The starting design is an 89-residue helical minibinder that lays its first two helices against a Halobacterial output domain-containing protein from an unclassified Streptomyces.

The target sequence, possibly one domain of that protein: MSAVETCAASHHARRITKALDGTSDPTPSHVEDALRGLGYLDERIHGVRRSGEKVTFVLDLRVMGGQLCLSGSTTGTRTAIEPYGASVEVDCADVRRRG

The starting binder: SDDKIEFLIREIAFILKDMIKRLAKAAEKGDDGNPEKIKERARRLFKEIVKEAGLEDEEEEELIEEMGSEMINIGFKFAIELFKRLRKR

Here is the predicted structure of the unmutated complex.
């Protein structure tokens, strides 16, 4: 990923973490609503599902031929965001995280 | 510096694209959604991103926020006009 995309990933991750932390026992719907509240389009939000005590999701942040995707998980008290690249011909959710 | 400016250009493009898509969806449903609320959300988001970018020069920060707001207003007006003309009443 480019330096610009790395900067963007950090910026988005900080905003997402602030929005998701502080909620005990988050649900997929809660996470979707929080992401929508941050301004992300539904079509950028993928794979929001419960996995054990975590809710996991993928965000497609690609614009202007970029490749930036985010893989996220949250327990409500801790959120982890991992950026990765995906070609524009493939959905972010269809690409295994690289990292 | 220049990396921060390029980052901000990327983010305004991201915001504009998403704002236009939200406006198109509202127009497609034919509902009376609140296009002004969609625009205001875009302006607020860009303002937050500029603040979080940590620009050292306050004059540069204010200029970029103003330029971003103008771009959002232009994109909004363009999208609204196109949807009115292409949708036919």
């Amino acid at each position: 990923m480019s330096a610009v995309e790395t900067c963007a990933a950090s910026h988005h991750a900080r905003r997402i973490t602030k929005a998701l932390d502080g909620t005990s026992d988050p649900t997929p719907s809660h996470v979707e609503d929080a992401l929508r509240g941050l301004g992300y389009l539904d079509e950028r939000i993928h794979g929001v599902r419960r996995s054990g005590e975590k809710v996991t999701f993928v965000l497609d942040l690609r614009v202007m031929g970029g490749q930036l995707c985010l893989s996220g998980s949250t327990t409500g008290t801790r959120t982890a965001i991992e950026p990765y690249g995906a070609s524009v011909e493939v959905d972010c959710a269809d690409v295994r995280r690289r990292g | 510096s220049d990396d921060k400016i390029e980052f901000l250009i990327r983010e305004i493009a991201f915001i504009l694209k998403d704002m236009i898509k939200r406006l198109a969806k509202a127009a497609e449903k034919g509902d009376d959604g609140n296009p002004e609320k969609i625009k205001e959300r875009a302006r607020r988001l860009f303002k937050e991103i500029v603040k979080e970018a940590g620009l050292e020069d306050e004059e540069e920060e204010e200029l970029i926020e103003e330029m971003g707001s103008e771009m959002i207003n232009i994109g909004f007006k363009f999208a609204i006009e196109l949807f009115k003309r292409l949708r036919k009443r």

Every structure and every effect on binding described here is computed, and none is measured.

Binder helix 1 supplies most of the interface. Its F7 lies against target C7, A8 and H11, its R10 and F14 reach the target loop carrying L61 and V63, and its D18, K21, R22 and K25 meet the target stretch from L41 to R44. From helix 2, binder E48, I49 and E52 face target H11 and R15. Each design is compared with the parent sequence, meaning the best one so far, and all replacements are in the binder.

The first design makes the replacement I49T in helix 2, where isoleucine rests against target H11. It ranks better and becomes the parent sequence. Threonine keeps that contact and adds a hydrogen bond to target R15, suggesting that a small hydroxyl-bearing side chain suits this polar patch.

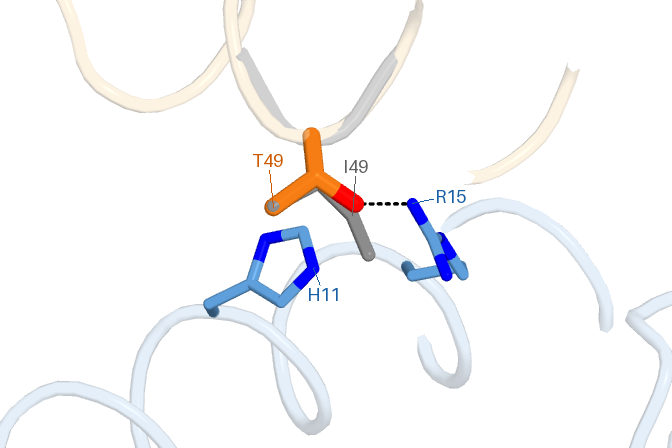
I49T beside target H11 and R15, with the old side chain gray, the new one orange and target residues blue. These views use one predicted model apiece and draw its polar contacts as dashes; a bond that most other predictions lack is treated as absent in the text.

L45G removes a helix 2 leucine that only grazes target R15 and L38. The modelled interaction gets far weaker, and the binder has no reliable placement. So little direct contact is lost that the likelier cause is structural: glycine may loosen the helix and leave a cavity.

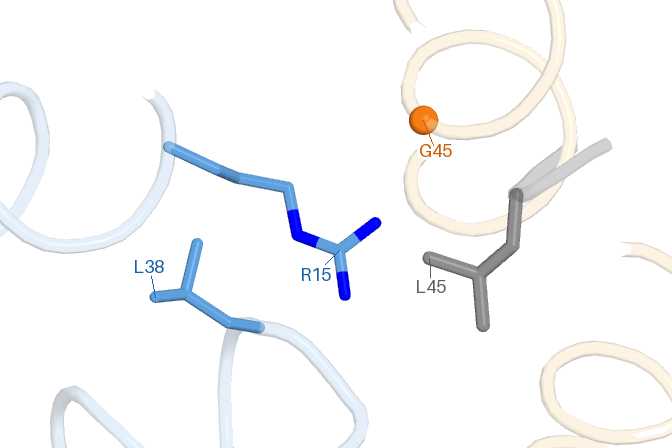
L45G with target R15 and L38.

The next design combines D18E, R22I and E52R. In the parent sequence, D18 forms a salt bridge with target R44, R22 hydrogen-bonds to the backbone of target G39, both touch target L41, and E52 hydrogen-bonds to target H11. Computed binding goes down sharply, leaving no trustworthy complex. Three polar contacts are disturbed together, so the blame cannot be divided.

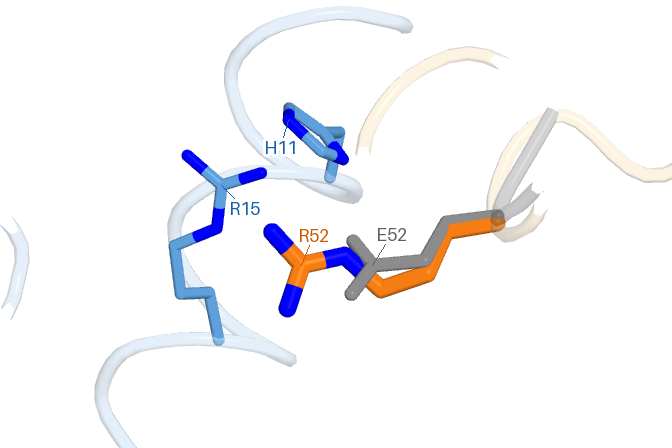
E52R near target H11 and R15, overlaid on the parent's pose.

Early in helix 1, E6V replaces a glutamate that leans on target V4. This design is far inferior by the score, and its docking is uncertain. Valine branches close to the backbone and is a poor helix former, which may outweigh any benefit of facing a nonpolar neighbour.

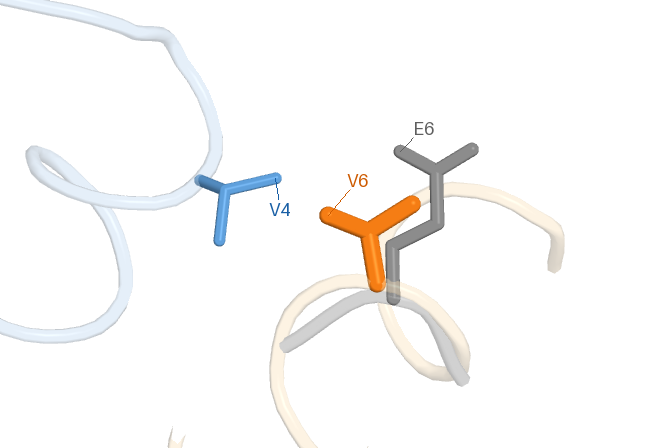
E6V and target V4, overlaid on the parent's pose.

R22D, made alone, reverses the charge of the arginine that reaches target G39 and L41. It is predicted to be very harmful, with no dependable binding geometry. Aspartate is short and cannot donate a hydrogen bond to a backbone carbonyl, so it probably loses hold of this target loop.

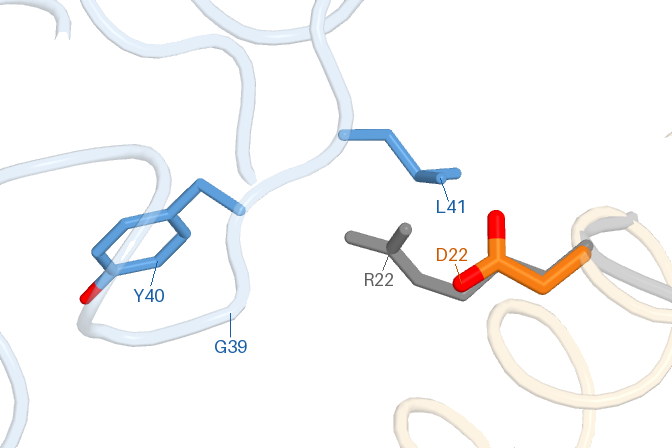
R22D with target G39, Y40 and L41, placed in the parent's pose.

E11R, A13M and R22K together alter a hydrogen bond to target H12, a small nonpolar contact with target M64 and the link to target G39. The design ranks far worse and cannot be placed with confidence. Charge reversal at 11, crowding at 13 or lysine's shorter reach at 22 could each contribute.

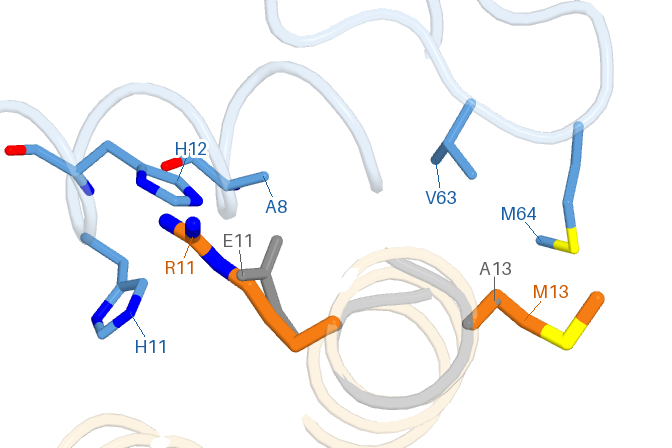
E11R and A13M in the parent's pose, with target A8, H11, H12, V63 and M64.

Another design joins R10D, F14E and R22I. Binder R10 lies across target V4, A8 and V63 and hydrogen-bonds to the backbone of target L61. Binder F14 sits among target H12, Y40, R44, L61 and V63, while R22 holds the target's G39 loop. The modelled interaction becomes much weaker, and no convincing arrangement emerges. Putting two carboxylates against largely nonpolar surface is plausibly costly, though losing R22 might be enough.

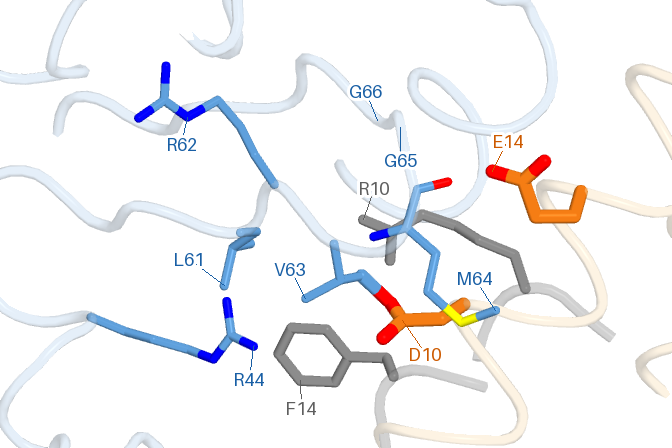
R10D and F14E with target R44 and the target segment from L61 to G66.

F14L puts a smaller, aliphatic side chain in place of the ring that touches target H12, Y40, R44, L61 and V63. Computed binding goes up, and the replacement is carried forward. Leucine retains only target V63, while binder E11 now settles against target H12. Removing the ring may let the helix seat more comfortably, even though position 14 itself touches less.

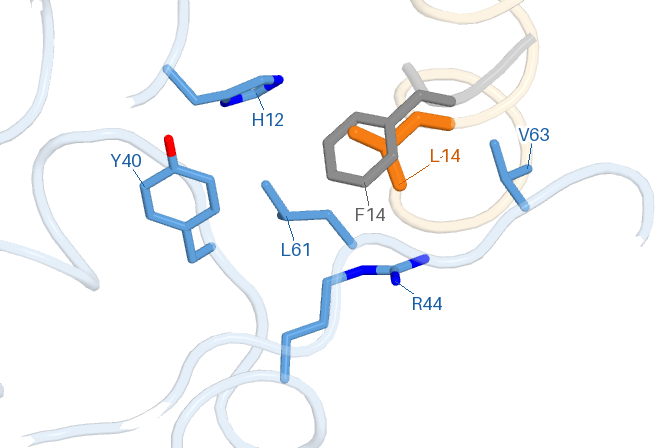
F14L among target H12, Y40, R44, L61 and V63.

E6L returns to the glutamate beside target V4. The replacement is predicted to be harmless but brings no gain, so E6 stays. Leucine makes the same contact, implying that the charge is dispensable. The contrast with valine fits leucine's greater ease in a helix, although the two were tried in different parent sequences.

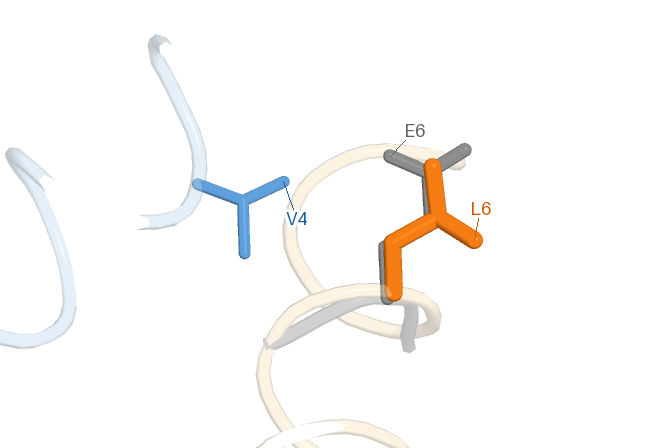
E6L next to target V4.

E52M takes the charge from a glutamate that now rests on target H11 and pairs with target R15. The design ranks far worse, with no well-defined complex. Methionine offers similar length but no salt bridge, which points to the carboxylate as the important feature.

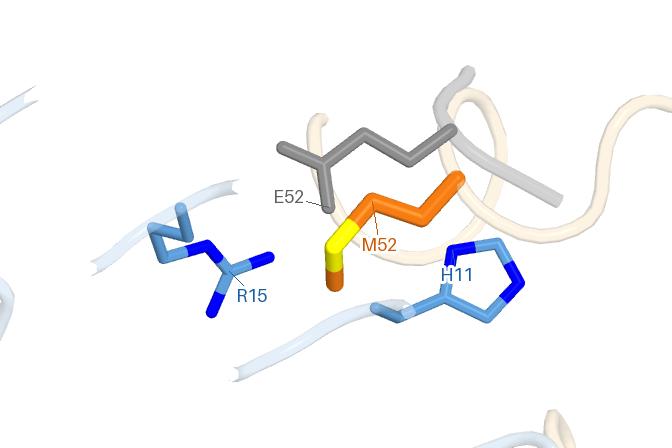
E52M with target H11 and R15, superimposed on the parent's pose.

D18V, E52S and A53Y change the acids paired with target R44 and R15, plus an alanine with no consistent target contact. Computed binding falls steeply, and the binder's position is unresolved. The loss of both salt bridges is a reasonable explanation, but the bulk of tyrosine cannot be excluded.

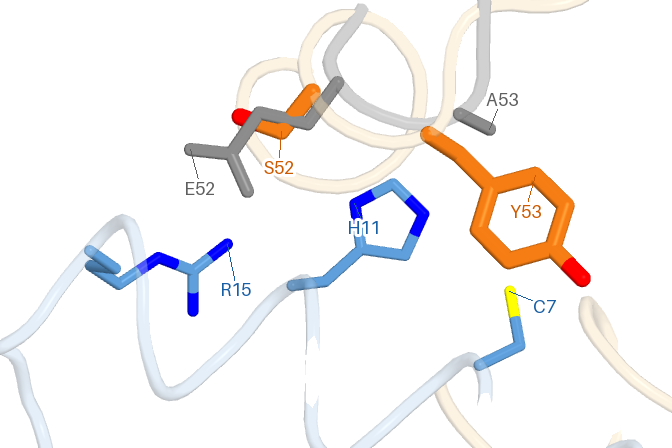
E52S and A53Y in the parent's pose, with target C7, H11 and R15.

K25R exchanges one base for another at the salt bridge to target E43. The ranking is essentially unchanged, and the parent sequence keeps lysine. Arginine forms the same bridge, so either positive group seems adequate.

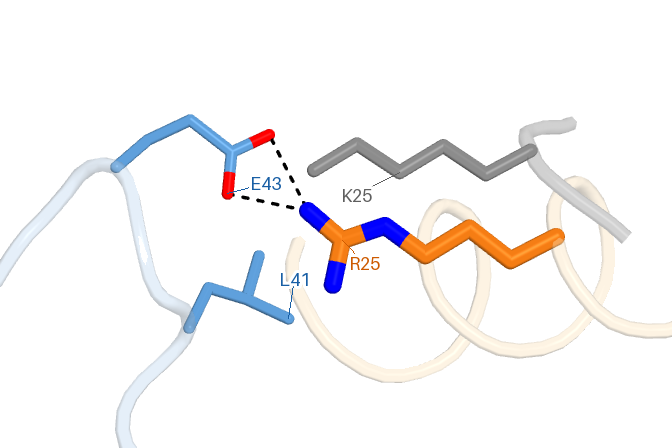
K25R with target L41 and E43.

D3L, I20T and E65I come as one design. Binder D3, at the start of helix 1, only brushes target V4, and neither I20 in that helix nor E65 in helix 3 keeps contact with the target. The result is far superior by the score, and all three enter the parent sequence. L3 now lies against target A3 and V4, while T20 and I65 remain off the interface. Extended nonpolar packing is the visible explanation, but the other two replacements could act through the binder's fold, and none is tested alone.

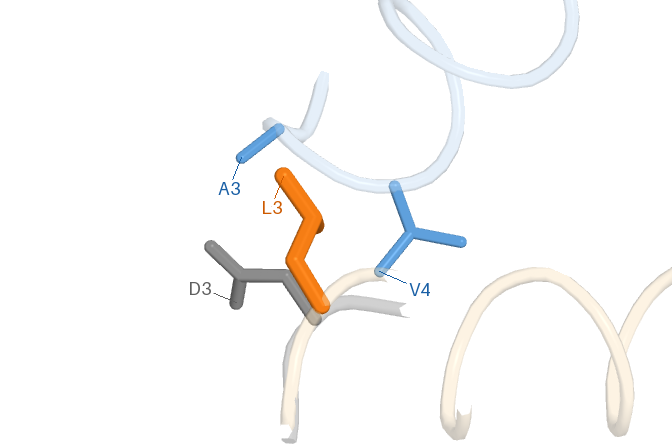
D3L beside target A3 and V4.

K17A, N73D and R85K trim a lysine at the fringe of target R44 and V63 and alter two helix 3 residues outside the interface. Computed binding stays about level, and none is retained. A17 still skims target R44, suggesting that the long lysine adds little there.

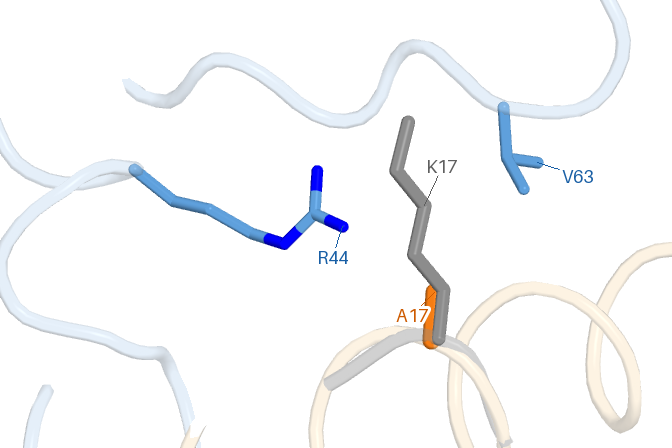
K17A with target R44 and V63.

R22K, E48D and E52Q each substitute a chemically related residue. Binder R22 contacts target G39 and L41, E48 lightly meets target R15, and E52 bridges to that arginine while touching target H11. The combination is predicted to be very harmful and yields no credible docking. This agrees with the single replacements at 22 and 52, though it does not show which change matters most.

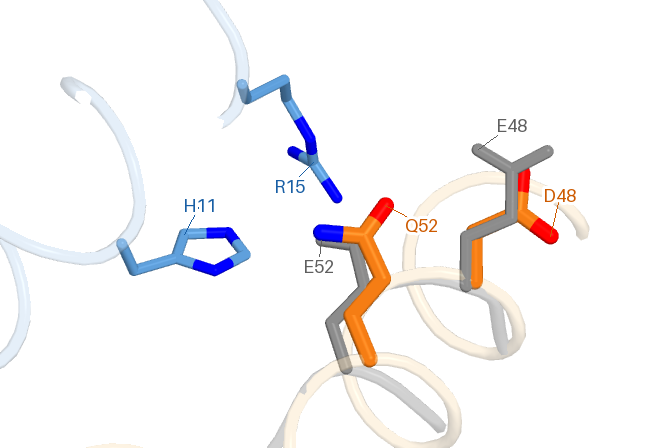
E52Q and E48D near target H11 and R15, overlaid on the parent's pose.

I15L shifts the branch point of a helix 1 side chain that has no lasting contact with the target. The modelled interaction gets weaker, so isoleucine stays. Leucine makes no stable target contact either, and the interface does not explain the loss.

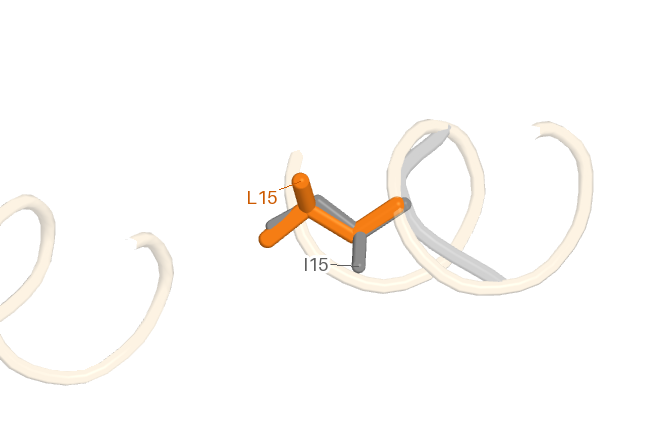
I15L, with no target residue near enough to draw.

K21T shortens a lysine that lies along target L41. The design ranks about the same and is not adopted. Threonine also touches that leucine, so a modest carbon surface appears sufficient without the charge.

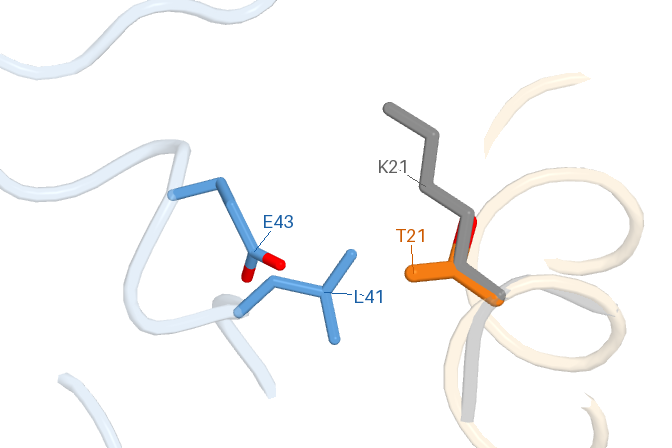
K21T with target L41 and E43.

T49D places an acid where threonine touches target H11 and hydrogen-bonds to target R15. It ranks worse, and threonine is kept. D49 hydrogen-bonds to target H11, and both it and binder E48 form salt bridges with target R15, while binder E52 switches from that arginine to target R14. The acids may be competing for one partner, with the new bridges failing to repay the displaced E52 pairing and the lost packing on target H11.

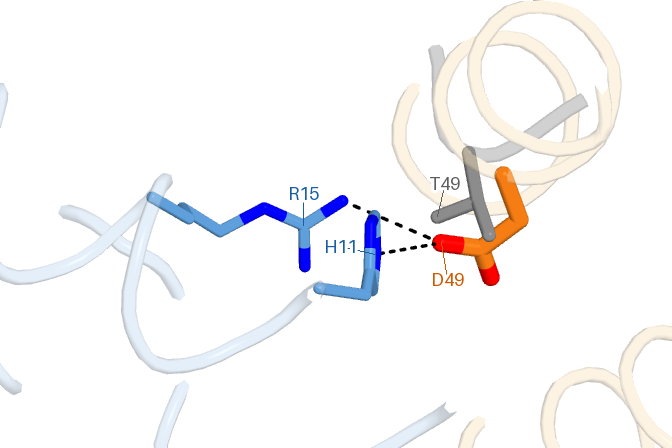
T49D beside target H11 and R15.

The best design overall carries D3L, F14L, I20T, I49T and E65I. It ranks far better than the start, and its interface is predicted with confidence.

Its sequence: SDLKIEFLIREIALILKDMTKRLAKAAEKGDDGNPEKIKERARRLFKETVKEAGLEDEEEEELIIEMGSEMINIGFKFAIELFKRLRKR

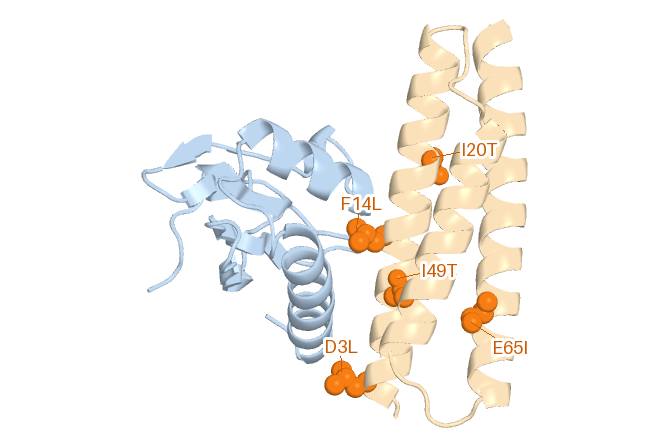
The whole final complex, with the target pale blue, the binder pale orange and side chains that differ from the start as orange spheres.

The predictions favor a binder whose first helix covers the target's nonpolar patches and is pinned by specific polar contacts. In the best design, L3 covers target A3 and V4, although its benefit is seen only alongside I20T and E65I. Binder F7, R10, E11 and A13 continue that face, with none tested individually. At 14, leucine against target V63 is preferred to phenylalanine. Further along, arginine at 22 holds the backbone of target G39, and D18, changed only in combinations, pairs with target R44. On helix 2, the favored partners for target H11 and R15 are a neutral threonine at 49 and a glutamate at 52.

Binder positions 17, 21 and 25 show some freedom, as does 6 for glutamate or leucine. The predictions argue against replacing R22 or E52, adding another acid at 49, or using valine at 6 or glycine at 45. They also favor keeping I15, since even a residue with no regular target contact can affect computed binding.